Interviewer: The target is a nucleotidyltransferase from Pseudomonadota, or possibly one domain of it: MALRVPQDKLKKLCRRYHIRKLAVFGSAARGELGPRSDVDLMVEFEPNRAPSLWDAPAVDKAFSALFGNRPVDLVPPEVMRNPYRRRTIARDLKVLYEAK

The starting binder is this nanobody: EVQLQASGGGLVQAGGSLRLSCAASGSSIYYYIMAWYRQSPGKERELVAKSLWWGTGYADSVKGRFTISNDAAKNTVDLQMNSLKPEDTAVYYCNAERLRARRGSDGEDNVWGQGTQVTVSS

Predicted complex (target, then binder):
């Protein structure tokens, strides 16, 4: 199933939370989502502009809503620690938003 | 399912330092809010520090003295404790908590490691 994301809402959320780059990877990026599959999101915040720890539940909820209330995993680029994993993730990685 | 192993406790003189380590297995620490708690005899367990990969938080009693940090290569969350005081004496526990439950993949939203004793002598 192909992933559909409202572009206006995506841009607003990324600007609200000072996200420099947002990408999807895993089954969502490959068009292989099941009806209830989680969405893997790689997130880069602008330096020193990440939301507070207290905002974490709100950030999670907002991105879940953007993806049809699917559970989301918000992870940093550091998940690509393994060079072979980095290559695999990089090939699946689909950038949804990038600030200038 | 994530499993946690805390280590690094010991006996130290006031003013000294210790570094606690919480090793996680079964899942990456980047999926959890990782935290250190402590419990002194006769008291309730209290939060010391929390880490989410994009931010940290500390109890007022430890600000400026303790630092929580993640190590992606080791899959560990460490607590560097400097300028230790006798009041810091406690059993320290590592904790992992999901922001919300994942459907069908994880059985536990809140996981605790075994405690490690820290004793600060005057």
């Amino acid at each position: 199933m192909a992933l559909r994301v409202p572009q206006d809402k995506l841009k607003k959320l990324c600007r609200r939370y000072h996200i420099r780059k947002l990408a999807v990877f895993g089954s969502a990026a490959r068009g292989e989502l099941g009806p209830r599959s989680d969405v893997d999101l790689m997130v880069e915040f602008e330096p020193n502009r990440a939301p507070s720890l207290w905002d974490a539940p709100a950030v999670d909820k907002a991105f879940s809503a953007l993806f049809g209330n699917r559970p989301v995993d918000l992870v940093p680029p550091e998940v690509m620690r393994n060079p072979y994993r980095r290559r695999t993730i990089a090939r699946d990685l689909k950038v949804l938003y990038e600030a200038k | 399912e994530v499993q946690l192993q805390a280590s690094g406790g010991g006996l130290v003189q006031a003013g000294g330092s210790l570094r606690l380590s919480c090793a996680a297995s079964g899942s990456s620490i980047y999926y959890y809010i990782m935290a250190w708690y402590r419990q002194s005899p006769g008291k309730e367990r209290e939060l010391v520090a929390k880490s989410l990969w994009w931010g940290t938080g500390y109890a007022d009693s430890v600000k400026g003295r303790f630092t929580i940090s993640n190590d992606a290569a080791k899959n560990t969350v460490d607590l560097q404790m400097n300028s230790l005081k006798p009041e810091d004496t406690a059993v320290y526990y590592c904790n992992a908590e999901r922001l919300r439950a994942r459907r069908g993949s994880d059985g536990e939203d809140n996981v605790w490691g075994q405690g490690t004793q820290v004793t600060v002598s005057s």

How does it sit?

Designer: Every structure and outcome here is predicted, and none is measured. Numbering runs sequentially along each chain. In CDR2, binder Trp53 lies against target Val43, Phe45, Leu74, Val75 and Pro76, and hydrogen-bonds to the Leu74 backbone. Binder Trp54 meets target Phe45, Ala50, Pro51, Ala56 and Leu74. CDR1 covers the target's stretch from Asp73 to Val79, while CDR3 arginines pair with target Asp38 and Asp73.

Interviewer: Take that as the reference, the best design so far. What does p.Leu52Ile do in CDR2?

Designer: Computed binding goes up, and this mutant becomes the reference. Both side chains rest on target Leu53, a helix residue. The branching of isoleucine may fit better, but the contacts show no difference.

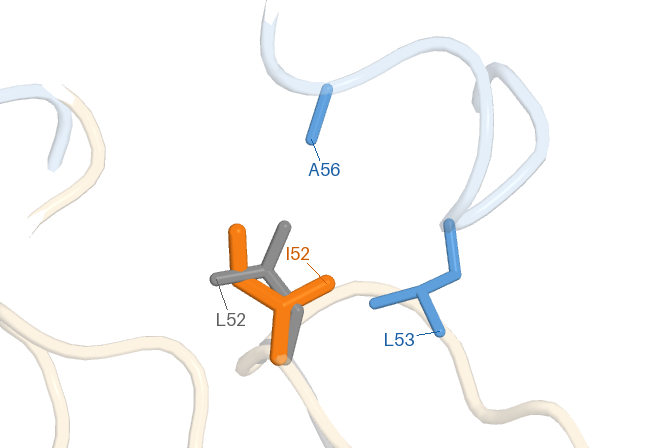
Binder p.Leu52Ile near target Leu53 and Ala56, with the old side chain gray, the new one orange and target residues blue. Only one of the repeated predictions is pictured each time, with dashes for its possible hydrogen bonds; some don't hold up in repeat predictions, and the text doesn't count them.

Interviewer: And p.Trp53Arg, next door?

Designer: The mutant is far less likely to bind, by the model, and has no reliable pose. Tryptophan covers a hydrophobic patch and bonds to the target's Leu74 backbone. A flexible, charged arginine probably cannot replace that broad ring.

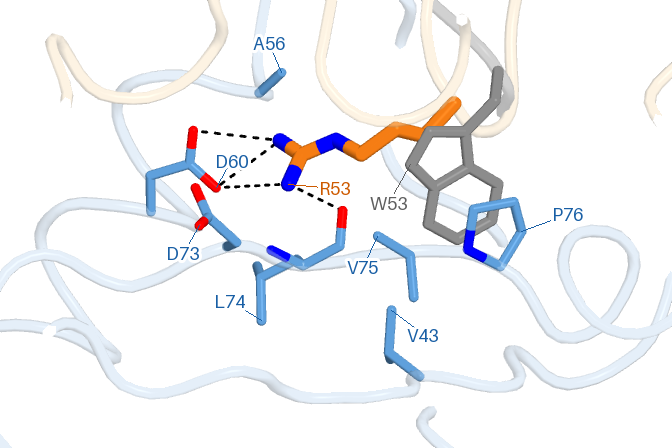
Binder p.Trp53Arg with target Val43, Leu74, Val75 and Pro76.

Interviewer: What about p.Tyr31Arg in CDR1?

Designer: Computed binding goes up, so the mutation stays. Tyrosine lies against target Asp73 and Val75; arginine forms a salt bridge with Asp73, which plausibly explains the gain. Binder Arg98 loses its own bridge to that aspartate, while binder Tyr30 picks up target Val75 and binder Ile33 reaches target Leu53.

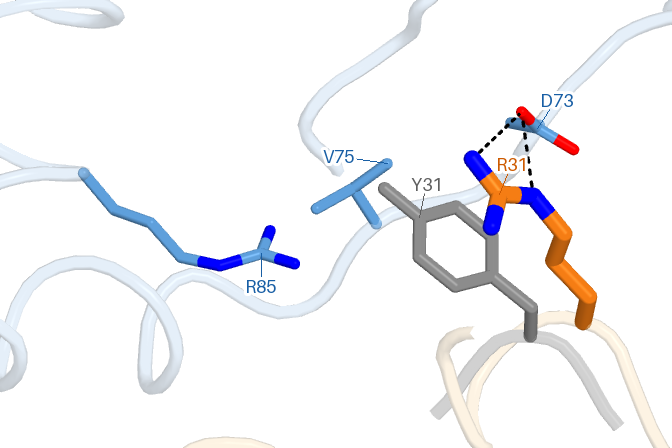
Binder p.Tyr31Arg with target Asp73, Val75 and Arg85.

Interviewer: Back in CDR2, how does p.Ile52Lys fare?

Designer: Computed binding goes down sharply. Lysine still touches target Leu53, but presumably its charge suits that greasy neighbor poorly. Binder Ile33 loses target Leu53 and binder Trp53 loses target Val43. New salt bridges from binder Arg98 to target Asp38 and Asp73 do not compensate.

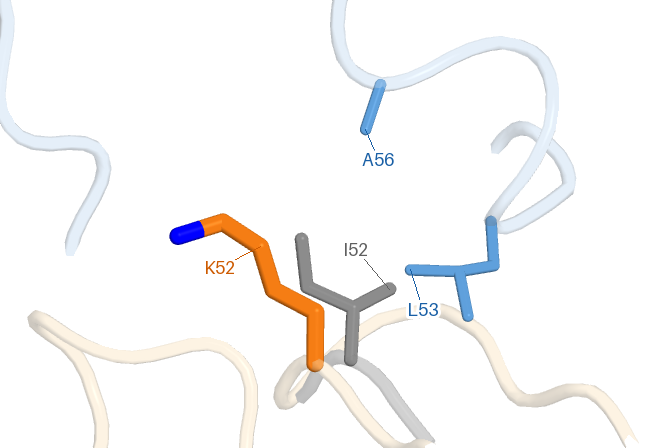
Binder p.Ile52Lys beside target Leu53 and Ala56.

Interviewer: Suppose p.Tyr30Ile, p.Trp54Ile and p.Ala101Asn come together.

Designer: By the model, that mutant is much less likely to bind, and its placement is uncertain. In the reference, binder Trp54 fills a hydrophobic site and hydrogen-bonds to the target's Pro51 backbone, a bond isoleucine's side chain cannot make. That is a plausible cause, but binder Tyr30 also loses its ring, so blame cannot be assigned.

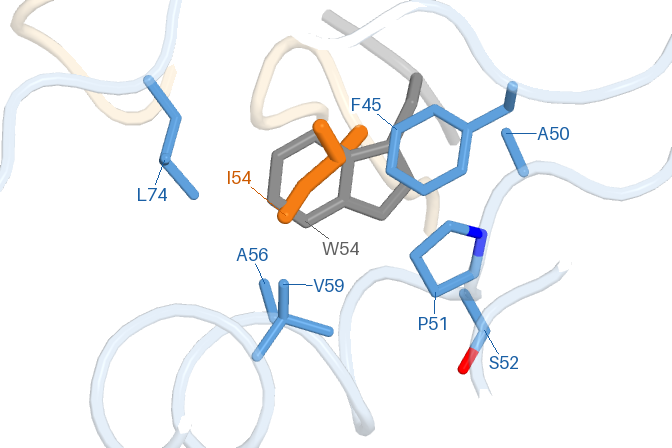
Binder p.Trp54Ile among target Phe45, Pro51, Ala56 and Leu74.

Interviewer: And p.Tyr30Asp alone?

Designer: Computed binding goes down a long way. Aspartate keeps target Val75 and Pro76 but loses Val79, and binder Ile33 leaves target Leu53, although binder Arg102 bridges to target Asp38. A negative charge probably sits badly on this nonpolar surface, close to target Asp73.

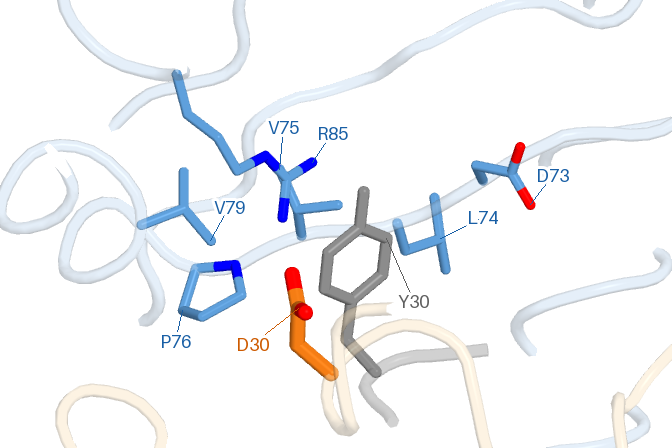
Binder p.Tyr30Asp near target Asp73, Val75, Pro76 and Val79.

Interviewer: How about p.Tyr30Lys with p.Trp53Met and p.Arg103Thr?

Designer: The model makes this mutant far less likely to bind and settles on no pose. Binder Arg103, in CDR3, has no stable contact to lose, whereas both aromatic residues lie on the target. Losing binder Trp53 would fit the arginine result there, though nothing is isolated.

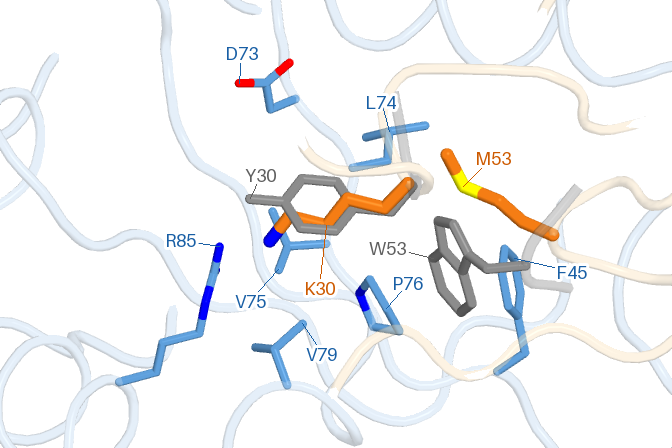
Binder p.Trp53Met and p.Tyr30Lys, laid onto the reference pose, with target Phe45, Leu74, Val75 and Pro76.

Interviewer: What comes of p.Ser51Asp, p.Gly55Arg and p.Leu99Gln?

Designer: A steep fall in computed binding, with no dependable pose. Binder Ser51 and Gly55 only graze target Leu53, and binder Leu99 rests on target Ala56 and Asp60. Added charge or polarity along this helix could be responsible, at any of these positions.

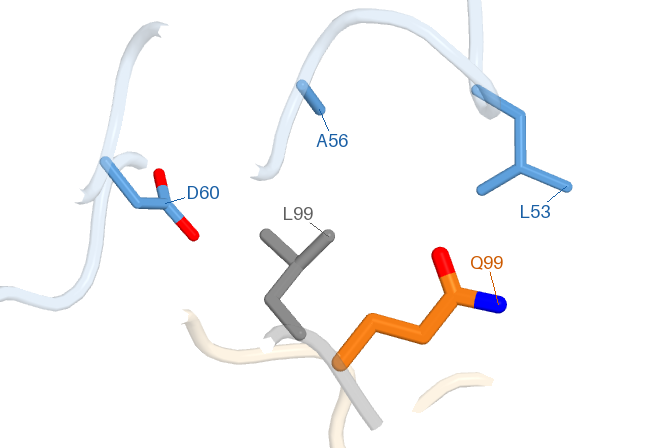
Binder p.Leu99Gln with target Leu53, Ala56 and Asp60.

Interviewer: What if the only mutation is p.Gly55Pro?

Designer: Computed binding goes down heavily, and the model cannot place the binder with confidence. Glycine hardly touches target Leu53, but it follows the paired tryptophans and may permit a backbone turn that other residues resist.

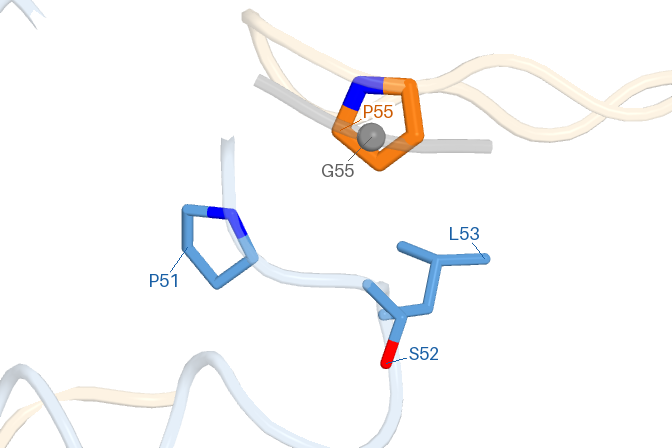
Binder p.Gly55Pro beside target Pro51, Ser52 and Leu53.

Interviewer: And p.Ser51Gln?

Designer: It is much less likely to bind, by the model. Serine brushes target Leu53, glutamine makes no lasting contact, and binder Ile33 loses that leucine too. The larger side chain may disturb the binder's own loop packing.

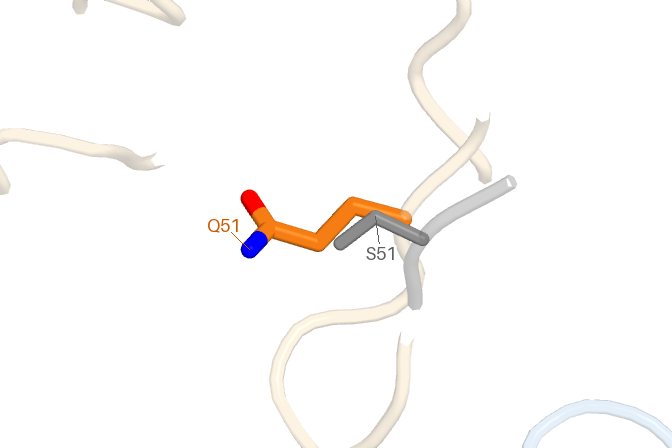
Binder p.Ser51Gln, with no target residue close enough to be drawn.

Interviewer: Consider p.Thr56Arg, p.Arg103Trp and p.Gly104Thr.

Designer: Computed binding goes down. Binder Trp103 gains contact with target Arg36, Arg70 and Pro71. Binder position 56 still just skims target Leu53, and position 104 stays free. The contacts do not explain the decline.

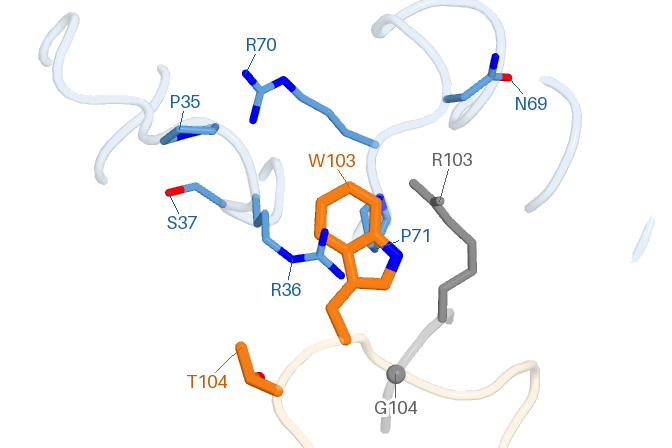
Binder p.Arg103Trp and p.Gly104Thr near target Arg36, Arg70 and Pro71, with the old binder laid onto the new pose.

Interviewer: What does p.Gly55Met give?

Designer: A mutant far less likely to bind, by the model, with no trustworthy pose. Methionine is flexible and could suit target Leu53, so the trouble seems broader than proline's rigidity. This position probably needs glycine's small size or backbone freedom.

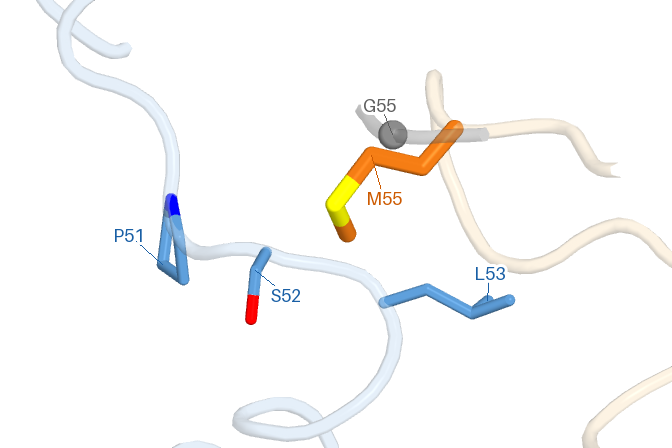
Binder p.Gly55Met beside target Pro51, Ser52 and Leu53.

Interviewer: In CDR1, what about p.Arg31Asn?

Designer: Computed binding goes down. The shorter, neutral asparagine scarcely reaches target Asp73, and the salt bridge is gone, although binder Arg100 gains a hydrogen bond to target Ser64. As with the tyrosine comparison, positive charge appears to matter here.

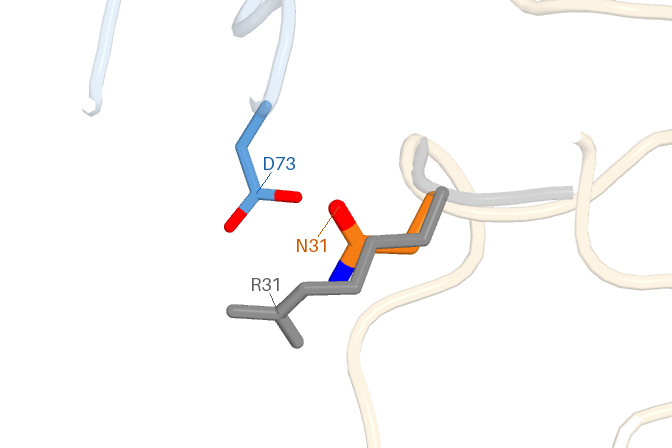
Binder p.Arg31Asn with target Asp73.

Interviewer: And p.Ile33Val, in the same loop?

Designer: By the model, it is less likely to bind. Isoleucine sits against target Leu53, while valine, a carbon shorter, makes only marginal contact. Reach seems to count.

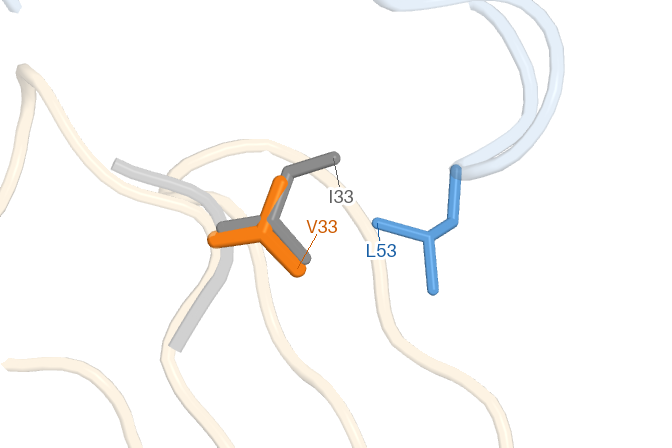
Binder p.Ile33Val with target Leu53.

Interviewer: How does p.Lys50Tyr come out?

Designer: Computed binding goes down steeply, and no convincing pose emerges. Binder Lys50, in CDR2, lies against target Leu53, presumably through its flexible hydrocarbon stem. A rigid ring may be too wide for that space.

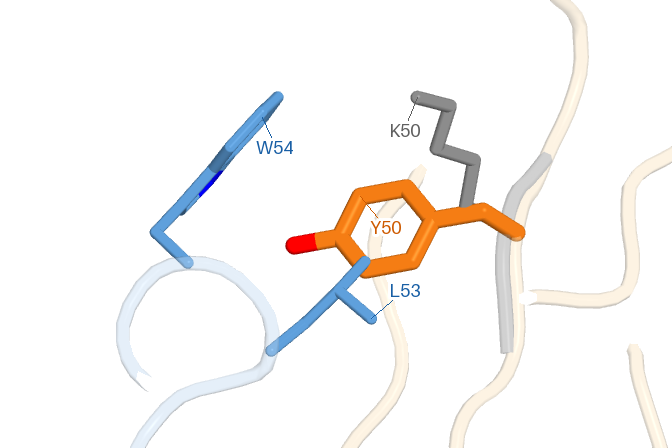
Binder p.Lys50Tyr, laid onto the reference pose, with target Leu53 and Trp54.

Interviewer: Take p.Tyr30Ile, p.Trp53Tyr and p.Gly57Leu together.

Designer: That mutant is far less likely to bind, by the model, and its pose is unresolved. Tyrosine keeps binder position 53 aromatic but may not reproduce tryptophan's coverage or its bond to target Leu74. Bulk at binder position 57, beside target Leu53, or the change at position 30 could also contribute.

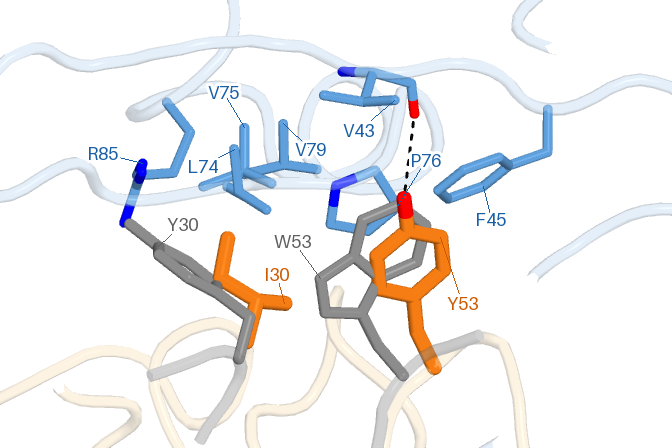
Binder p.Trp53Tyr and p.Tyr30Ile with target Val43, Phe45, Leu74 and Val79.

Interviewer: What about p.Ala101Ser in CDR3?

Designer: Computed binding is about unchanged, and the reference stands. Neither residue holds a contact with the target. Binder Arg102 gains a salt bridge to target Asp38, without apparent benefit.

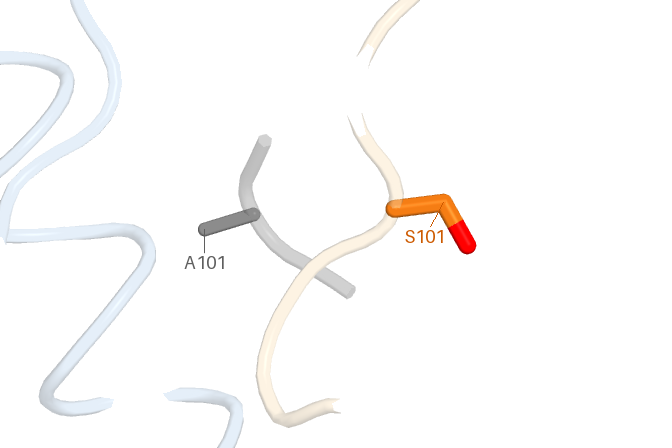
Binder p.Ala101Ser, with the old binder laid onto the new pose and no target residue near enough to be drawn.

Interviewer: And p.Tyr30Thr with p.Gly57Ala and p.Leu99Val?

Designer: Computed binding goes up, and all are kept. Binder Thr30 gives up target Pro76 and Val79, but keeps Val75 and hydrogen-bonds to Asp73. Binder Ala57 and Lys50 now meet the target's Trp54. Binder Val99 holds target Ala56 and Asp60 as leucine does, and binder Arg100 also reaches that aspartate. No single mutation can take the credit.

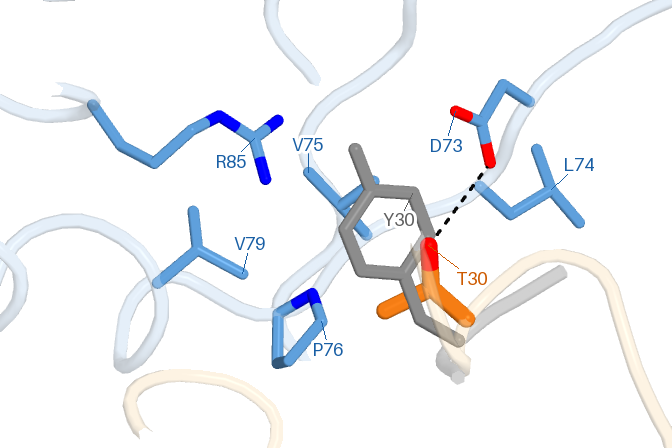
Binder p.Tyr30Thr near target Asp73, Val75, Pro76 and Val79.

Interviewer: Which design is best overall?

Designer: That mutant, carrying p.Tyr30Thr, p.Tyr31Arg, p.Leu52Ile, p.Gly57Ala and p.Leu99Val. Its predicted interface is confident, and it is far more likely to bind than the starting design, by the model.

Its sequence is: EVQLQASGGGLVQAGGSLRLSCAASGSSITRYIMAWYRQSPGKERELVAKSIWWGTAYADSVKGRFTISNDAAKNTVDLQMNSLKPEDTAVYYCNAERVRARRGSDGEDNVWGQGTQVTVSS

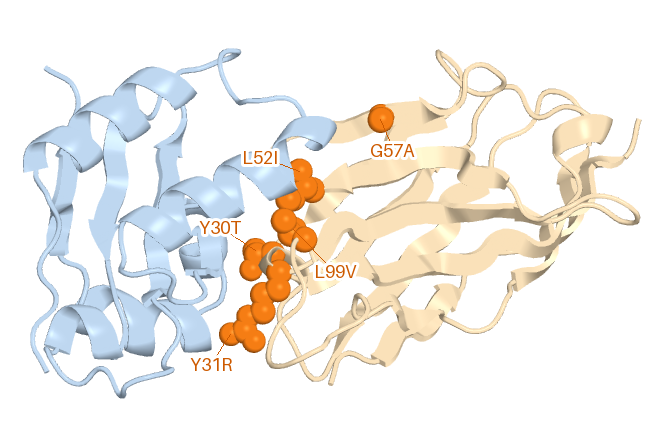
The whole final complex, with the target pale blue, the binder pale orange and side chains that differ from the start as orange spheres.

Interviewer: So what does this target want from a binder?

Designer: The predictions favor tryptophans at binder positions 53 and 54, covering the hydrophobic surface around target Phe45 and Leu74 and bonding to its backbone, although position 54 is never varied alone. Around target Leu53, they favor isoleucines at binder positions 33 and 52 and lysine at 50, with Ser51 and Gly55 preserved in the binder's loop.

At the acidic edges, they favor binder Arg31 against target Asp73. The best design also offers that aspartate the hydroxyl of binder Thr30, pairs binder Arg100 with target Asp60, and sets binder Ala57 and Val99 against the target's helix.

They disfavor aspartate at binder position 30, positive charge at 52 or 53, a shorter side chain at 33, and added bulk at 50, 51 or 55. Extra contacts from CDR3 do not appear to make up for disturbing the hydrophobic core.